Target, a DUF3240 domain-containing protein from Methylobacillus (possibly a single domain of it): MSHTLIQLVVADRLEEAVIDWLLHYPQPLVFETGEVRQYGQPLHSLKEKVAGCRQQVLFTLELPSGQVDDLRSGLYQHFSTELVRFRAMKLE

Starting nanobody (VHH), 121 residues, numbered sequentially along the chain: QVQLVESGGGLVQAGGSLRLSCAASGFTSSGLNRYWYRQAPGKEREWVAAISPGGSFIRYADSVKGRFTISRDNAKNTVYLQMNSLKPEDTAVYYCNVRSYEGDSPAEDYWGQGTQVTVSA

The two are predicted to dock like this:
Amino acid sequence: MSHTLIQLVVADRLEEAVIDWLLHYPQPLVFETGEVRQYGQPLHSLKEKVAGCRQQVLFTLELPSGQVDDLRSGLYQHFSTELVRFRAMKLE
Amino acid sequence: QVQLVESGGGLVQAGGSLRLSCAASGFTSSGLNRYWYRQAPGKEREWVAAISPGGSFIRYADSVKGRFTISRDNAKNTVYLQMNSLKPEDTAVYYCNVRSYEGDSPAEDYWGQGTQVTVSA
């Protein structure tokens, strides 16, 4: 059974909502979160311009590869692709 | 207006079967996790089963595992609970639930009115 590493890069104001969504997922999920700073994108808010970066939250979890589309589509029914970025890497 | 309507409850003898339905209206439920709970008289509401948006994750409480089957029909915004090998201890009001997420507001639970299931010895 192949597994996929998933990263979610989440606007920090949505961190609690995404945590709650994952914790209430029908299958128990084990995930990690960490603060990240995004550089290289234009910064528009005063907070971002003062910090010199966009602060976000990185979520990391692994799923069986056949289950990834279910998670992604359910997630994007609630959260915009601009505020929650989804990345997937198939593992061996 | 978000509404959840359970149906399919009734009186059945031990060993029998029932199929519950929960129709959702006023929102699209295809991206929502769907849940069944039950509440017996004098007891707290307890979780029974859950299903993910695409149906690839399904989980059951230990007390019903192997006897109950959850499924969903996203085109009808409906979730089902097939209950087999019913026992008197399954007697309860059965509720369906969705948990809604809107921006950075706290998550909100929505409940149906419930459907009574009574299992006689």
């Amino acid at each position: 059974m192949s597994h996929t590493l998933i990263q979610l890069v989440v606007a920090d104001r949505l961190e609690e909502a995404v945590i709650d969504w994952l914790l209430h997922y029908p299958q128990p999920l084990v995930f990690e979160t960490g603060e990240v700073r995004q550089y290289g994108q234009p910064l528009h808010s005063l907070k971002e311009k003062v910090a010199g970066c966009r602060q976000q939250v990185l979520f990391t979890l692994e799923l069986p590869s056949g289950q990834v589309d279910d998670l992604r589509s359910g997630l994007y029914q609630h959260f915009s692709t601009e505020l929650v970025r989804f990345r997937a890497m198939k593992l061996e | 207006q978000v509404q959840l309507v359970e149906s399919g409850g009734g009186l059945v003898q031990a060993g029998g079967s029932l199929r519950l339905s929960c129709a959702a209206s006023g929102f699209t439920s295809s991206g929502l996790n769907r849940y069944w709970y039950r509440q017996a008289p004098g007891k707290e509401r307890e979780w029974v089963a859950a299903i993910s948006p695409g149906g690839s994750f399904i989980r059951y409480a230990d007390s019903v595992k192997g006897r109950f089957t959850i499924s969903r029909d996203n085109a009808k915004n409906t979730v089902y609970l097939q209950m087999n090998s019913l026992k008197p201890e399954d007697t309860a009001v059965y509720y369906c639930n969705v948990r809604s997420y809107e921006g950075d507001s706290p998550a909100e639970d929505y409940w149906g009115q419930g459907t009574q299931v009574t299992v006689s010895a």

The site on the target comprised helical residues (Arg13, Leu14, Ala17, Asp20, Trp21, His24, Gly66, Gln67, Asp70, Ser73, Gly74, Gln77 and His78) and loop residues (Tyr25 to Pro28, and Phe79). All structures and outcomes came from computational prediction, and nothing was measured at the bench. A script chose the substitutions, and each trial was built on and compared with the best design so far, the incumbent. The first incumbent, the starting nanobody, could not be placed on the target with confidence.

## Trial 1: all three CDRs

The variant p.Gly31Asp/p.Ser52Arg/p.Gly54Ala/p.Tyr101His scored below the incumbent. It added charges to CDR1 and CDR2, replaced a flexible CDR2 glycine and shortened an aromatic side chain in CDR3. Neither design had a reliable pose, so the decline could not be traced to any contact or single substitution.

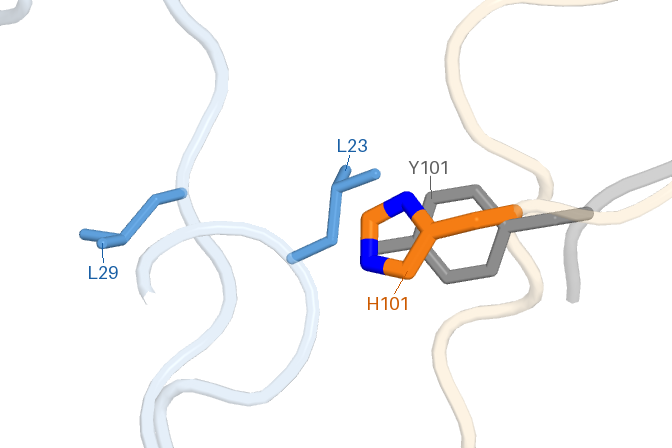
Binder p.Tyr101His with target Leu23 and Leu29, the old binder laid onto the new pose; in close-ups the old side chain is gray, the new one orange and target residues blue. In every panel, a dashed line is a polar contact in that particular model; the discussion ignores those that don't recur across predictions.

## Trial 2: position 99

With p.Arg99Asn, the design fell below the incumbent. A long, positive CDR3 side chain became short and neutral, but the placement remained uncertain and offered no structural explanation.

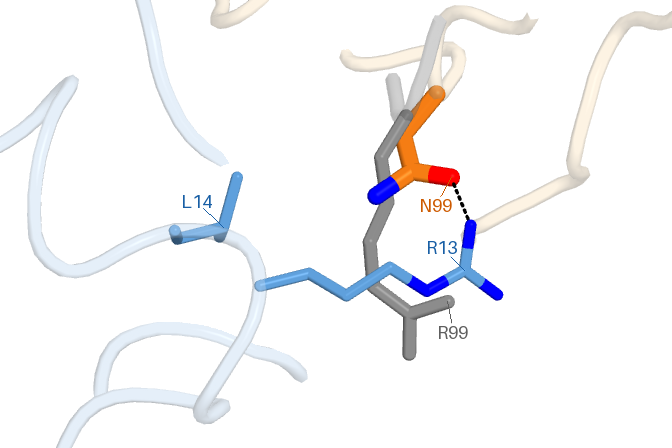
Binder p.Arg99Asn with target Arg13 and Leu14, the old binder laid onto the new pose.

## Trial 3: position 56

The CDR2 substitution p.Ser56Thr scored far above the incumbent and replaced it. A confident pose emerged, in which the backbone of binder Thr56 hydrogen-bonded to target Gln67 and Asp70, while its side chain hydrogen-bonded to and packed against Asp70. Serine also has a hydroxyl, so the advantage may have come from threonine's extra methyl group restricting the loop's shape.

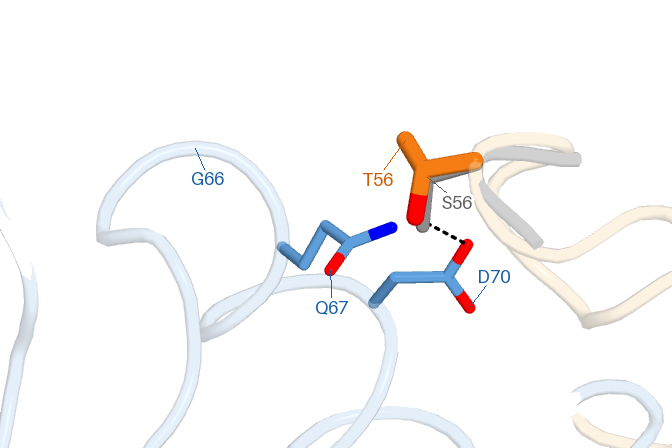
Binder p.Ser56Thr with target Gly66, Gln67 and Asp70.

## Trial 4: position 57

Also in CDR2, p.Phe57Val scored far above the Thr56 design and became the incumbent. Binder Phe57 had lain against target Tyr25, Pro26, Gln27, Leu63, Gln67 and Asp70, whereas valine reached only Pro26, Gln27 and Gln67. Binder Asn33 also left target Tyr25, and backbone hydrogen bonds from binder Thr56 to target Gln67 and from binder Tyr101 to target His78 disappeared. These losses did not explain the gain. A compact side chain may simply have fitted better between the target's loop and helix.

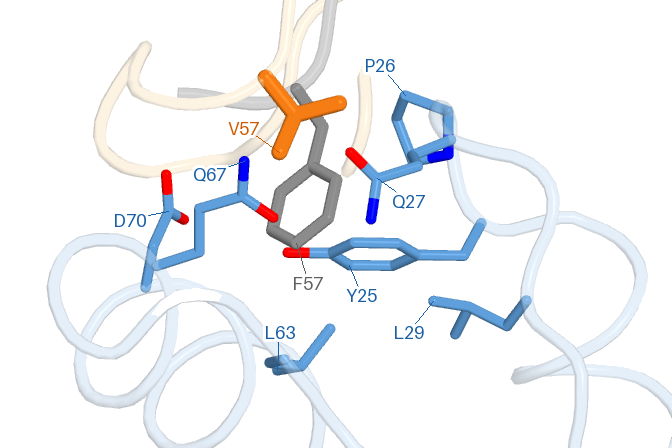
Binder p.Phe57Val with target Tyr25, Pro26, Gln27, Leu63, Gln67 and Asp70.

## Trial 5: positions 32, 55, 57 and 104

The combination p.Leu32Ile/p.Gly55Ser/p.Val57Phe/p.Asp104Gly scored far below the incumbent. Binder Phe57 recovered its broad footprint, and Asn33 again met target Tyr25. In CDR1, residue 32 shifted from target Gln77 to His78. Binder Ser55 kept the backbone hydrogen bond to target Asp70, and CDR3 residue 104 stayed peripheral. Given trial 4, phenylalanine was a plausible cause, although the other substitutions could have contributed.

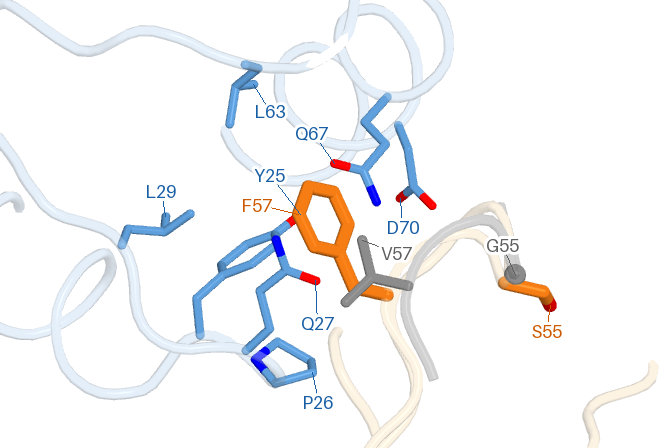
Binder p.Val57Phe/p.Gly55Ser with target Tyr25, Pro26, Gln27, Leu63, Gln67 and Asp70.

## Trial 6: positions 32, 56, 100 and 104

For p.Leu32Ile/p.Thr56Ser/p.Ser100Asn/p.Asp104Gly, the result lay far below the incumbent. Binder Ser56 preserved the hydrogen bonds and packing with target Asp70 and also touched Gln67. Binder Ile32 again moved to target His78, Asn100 only grazed that histidine, Gly104 had no persistent partner, and Pro53 settled against target Gly74. The contacts gave no clear reason for the drop. It agreed with a preference for threonine at 56, but Ile32 and Gly104 were also shared with trial 5.

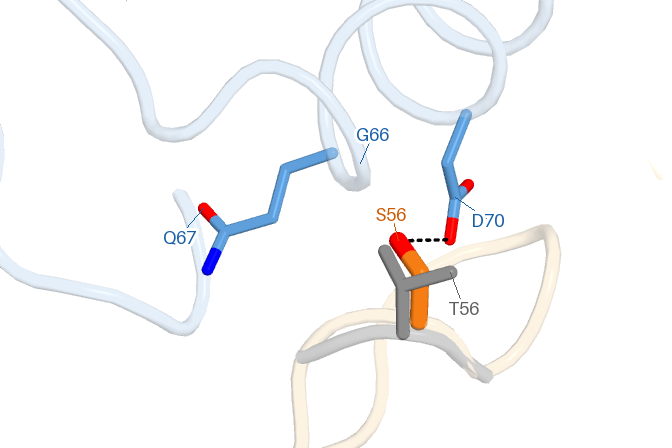
Binder p.Thr56Ser with target Gly66, Gln67 and Asp70.

## Trial 7: position 107

In CDR3, p.Ala107Gly scored below the incumbent. The alanine had only brushed target Asp20, whereas the glycine backbone hydrogen-bonded to it. Binder Tyr101 gained a hydrogen bond to the Asp20 backbone, and binder Asp104 packed against target Arg13. However, binder Leu32 lost target Gln77, and Tyr101 lost target Ala17. The lost packing, or glycine's greater flexibility, may have outweighed the new bonds.

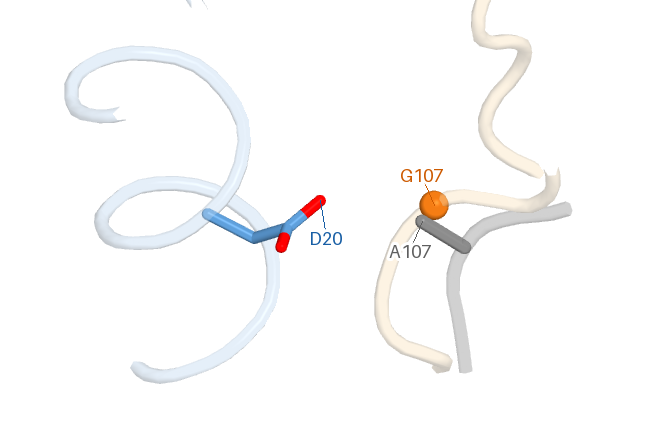
Binder p.Ala107Gly with target Asp20.

## Trial 8: position 31

The CDR1 substitution p.Gly31Leu scored about level with the incumbent, which was retained. Binder residue 31 exchanged a backbone hydrogen bond to target Gln77 for packing against it, while the neighboring Leu32 lost its own contact with Gln77. The gains and losses appeared to cancel.

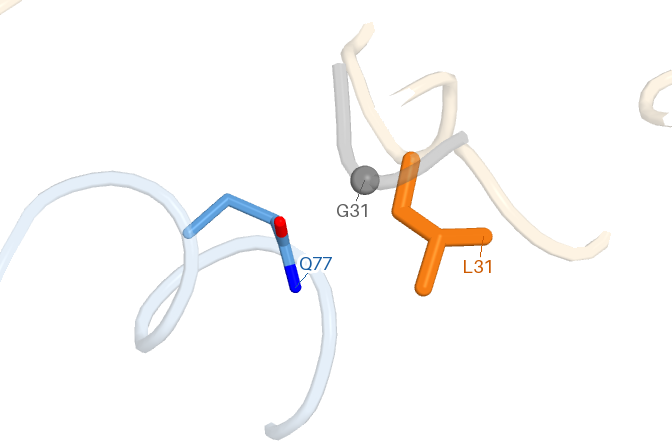
Binder p.Gly31Leu with target Gln77.

## Trial 9: position 29

Introducing p.Ser29Leu put the design below the incumbent. Neither side chain held a lasting target contact at this CDR1 position. Elsewhere, binder Leu32 reached target His78, binder Arg59 hydrogen-bonded to the backbone of target Pro26, and binder Asp104 packed against target Arg13. These additions left the decline unexplained.

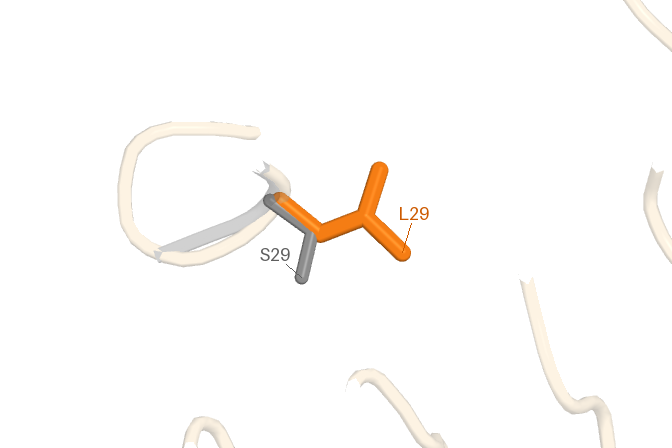
Binder p.Ser29Leu, with no target residue close enough to be drawn.

## Trial 10: positions 56, 57, 99 and 102

The variant p.Thr56Ser/p.Val57Phe/p.Arg99Tyr/p.Glu102Pro scored far below the incumbent, and its pose became uncertain. It reversed both accepted CDR2 substitutions and removed binder Arg99, which in the incumbent formed a salt bridge with target Asp20 and packed against His24. Binder Glu102 had no regular partner, although proline could have reshaped CDR3. The individual effects could not be separated.

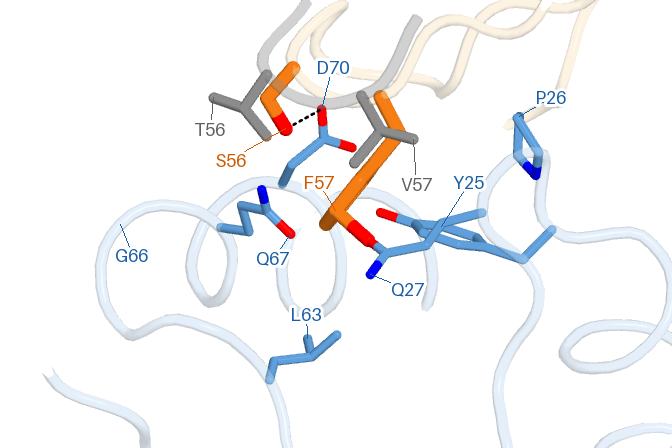
Binder p.Val57Phe/p.Thr56Ser with target Tyr25, Pro26, Gln27, Leu63, Gly66, Gln67 and Asp70.

## Trial 11: position 53

With p.Pro53Glu in CDR2, the design dropped far below the incumbent. The proline had lightly touched target Asp70, Ser73 and Gly74. Glutamate packed against Ser73 and Gly74, hydrogen-bonded to Ser73 and made a backbone hydrogen bond to Asp70, while binder Arg59 bonded to the backbone of target Pro26. It also brought a negative charge close to Asp70. Repulsion, perhaps together with the loss of proline's rigidity, probably outweighed the added contacts.

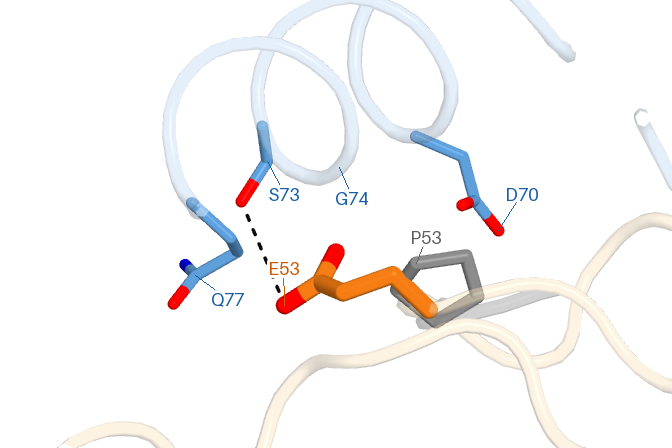
Binder p.Pro53Glu with target Asp70, Ser73, Gly74 and Gln77.

## Trial 12: position 100

The substitution p.Ser100Leu scored neither clearly above nor below the incumbent and was not kept. Both side chains merely skimmed target His78, and binder Tyr101 lost its packing against target Ala17. This CDR3 position seemed to tolerate hydrophobic bulk without benefiting from it.

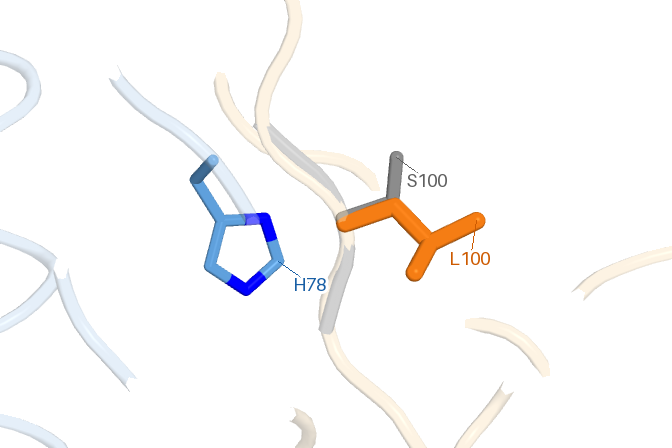
Binder p.Ser100Leu with target His78.

## Trial 13: positions 53, 54, 56 and 99

Together, p.Pro53Lys/p.Gly54Lys/p.Thr56Tyr/p.Arg99Ile scored far below the incumbent, and no dependable pose remained. In the incumbent, binder Pro53 lay beside target Asp70, and Gly54 and Thr56 hydrogen-bonded to it. Lysines might seem suited to an aspartate, but the larger side chains could have disrupted this close fit. Isoleucine at 99 also could not form the salt bridge to target Asp20, so the cause was ambiguous.

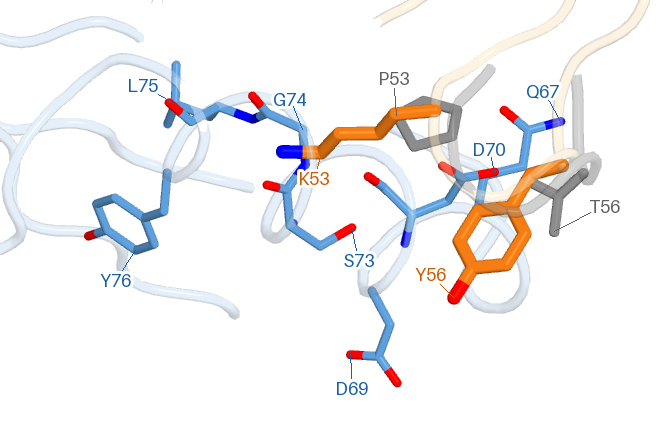
Binder p.Thr56Tyr/p.Pro53Lys with target Gln67, Asp69, Asp70, Ser73 and Gly74, the variant laid onto the earlier design's pose.

## Trial 14: position 101

In CDR3, p.Tyr101Glu scored far below the incumbent. Binder Tyr101 had packed against target Ala17, Asp20, Trp21, His78 and Phe79, with hydrogen bonds to Asp20 and the Trp21 backbone. The nanobody now adopted a different pose, in which Glu101 touched and hydrogen-bonded to target Ser73. A carboxylate was presumably a poor match for a largely aromatic pocket bordered by an aspartate.

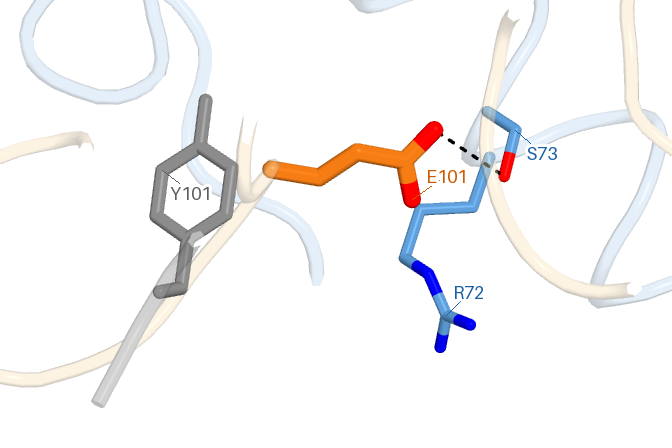
Binder p.Tyr101Glu with target Arg72 and Ser73, the old binder laid onto the new pose.

## Trial 15: positions 53, 55, 99 and 103

The design carrying p.Pro53His/p.Gly55Tyr/p.Arg99Gln/p.Gly103Ser came in far below the incumbent and could not be placed confidently. Aromatic rings replaced binder Pro53 and Gly55, whose backbone had hydrogen-bonded to target Asp70. Glutamine removed the positive charge facing target Asp20, while binder Gly103 had made only glancing contact with target Leu14 and Ala17. Crowding in CDR2 and loss of the salt bridge were both plausible causes.

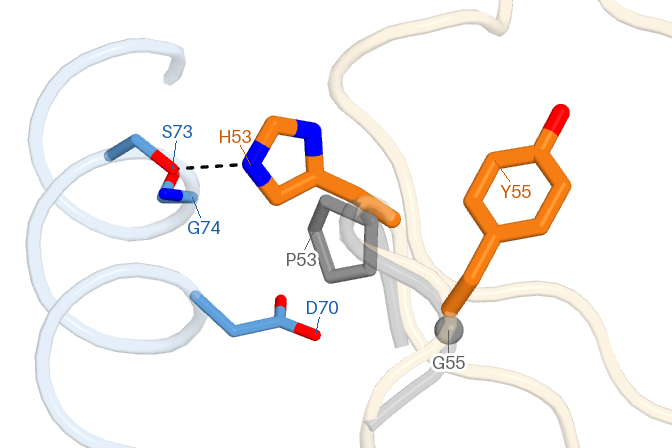
Binder p.Pro53His/p.Gly55Tyr with target Asp70, Ser73 and Gly74.

## Trial 16: position 101

The substitution p.Tyr101Ile scored far below the incumbent. Isoleucine lost tyrosine's hydrogen bonds and packing, keeping only a faint contact with target His78. CDR1 adjusted: binder Ser30 hydrogen-bonded to target Gln77, Leu32 moved from Gln77 to His78, and Asn33 met target Tyr25. Together with trial 14, this suggested that the pocket needed tyrosine's ring, its hydroxyl or both, and that hydrophobicity alone was insufficient.

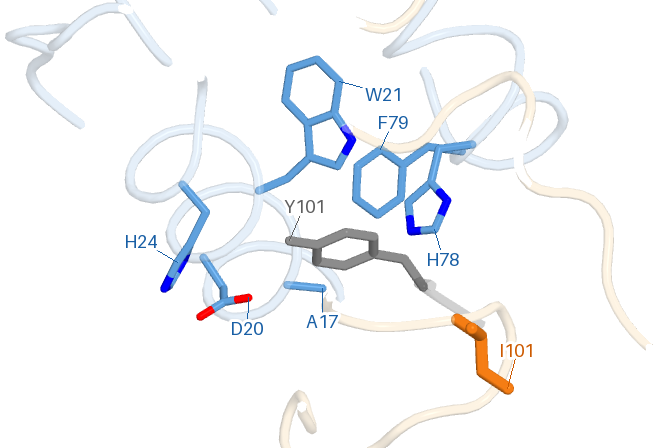
Binder p.Tyr101Ile with target Ala17, Asp20, Trp21, His24, His78 and Phe79.

## Trial 17: position 99

With p.Arg99Lys, the design scored far below the incumbent. Lysine kept the positive charge and the packing against target His24, but lost the salt bridge to target Asp20. The reach and geometry of arginine's guanidinium group therefore appeared to matter, consistent with the decline of every variant that replaced it.

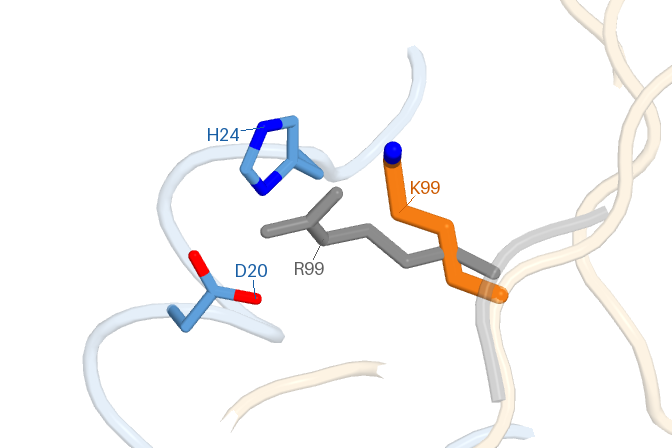
Binder p.Arg99Lys with target Asp20 and His24.

## Trial 18: positions 29, 31, 55 and 100

The combination p.Ser29Leu/p.Gly31Leu/p.Gly55Ser/p.Ser100Ile scored above the incumbent and succeeded it. Binder Leu29 and Leu31 both packed against target Gln77 as Leu32 withdrew, and Leu31 retained the backbone hydrogen bond to it. Binder Ser55 still bonded to target Asp70 through its backbone, and Ile100 only grazed target His78. Binder Thr56 gained packing against target Gln67, while binder Tyr101 added hydrogen bonds to the backbone of target Asp20 and, through its own backbone, to target His78. Alone, Leu29 had been unfavorable and Leu31 neutral. They may have cooperated here, but no single substitution could be credited.

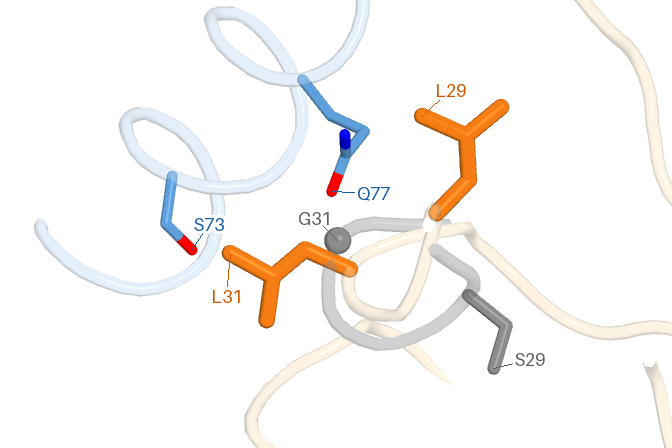
Binder p.Gly31Leu/p.Ser29Leu with target Ser73 and Gln77.

## The best design and the target's preferences

The trial 18 design was the best overall, scoring far above the start with a confidently predicted interface. It carried p.Ser29Leu/p.Gly31Leu/p.Gly55Ser/p.Ser56Thr/p.Phe57Val/p.Ser100Ile.

Final sequence: QVQLVESGGGLVQAGGSLRLSCAASGFTLSLLNRYWYRQAPGKEREWVAAISPGSTVIRYADSVKGRFTISRDNAKNTVYLQMNSLKPEDTAVYYCNVRIYEGDSPAEDYWGQGTQVTVSA

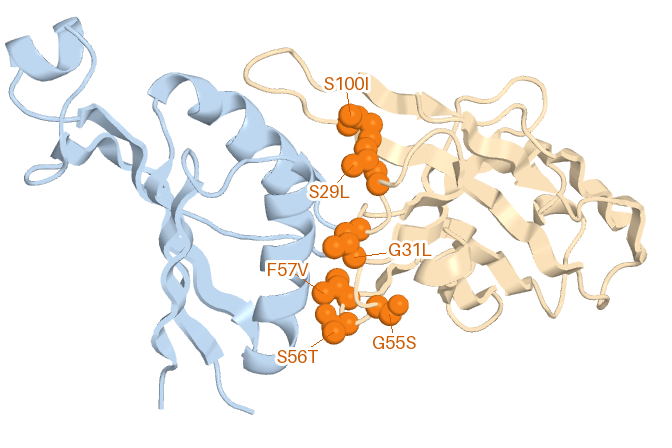
The whole final complex, with the target pale blue, the binder pale orange and side chains that differ from the start as orange spheres.

The predictions favored two anchoring regions. In CDR3, they favored Arg99 paired with target Asp20, and Tyr101 in the pocket formed by target Ala17, Asp20, Trp21, His78 and Phe79. In CDR2, they favored compact residues around target Asp70, which received hydrogen bonds from binder Ser52, Thr56 and the backbone of residues 54 to 56. Threonine was preferred to serine at 56, and valine to phenylalanine at 57, beside target Tyr25 to Gln27 and Gln67.

Binder Asn33, Ala50 and Arg59 surrounded target Pro26, and binder Tyr35 hydrogen-bonded to the backbone of target His24, but these positions were never varied. Leucines at binder 29 and 31 against target Gln77 were favored only as part of a combination, and position 100 appeared tolerant.

The predictions argued against replacing binder Arg99, even with lysine, or exchanging Tyr101 for an acidic or aliphatic residue. They also disfavored an acid at 53 beside target Asp70, glycine at 107 and, on evidence from combinations only, bulky side chains across binder positions 53 to 56.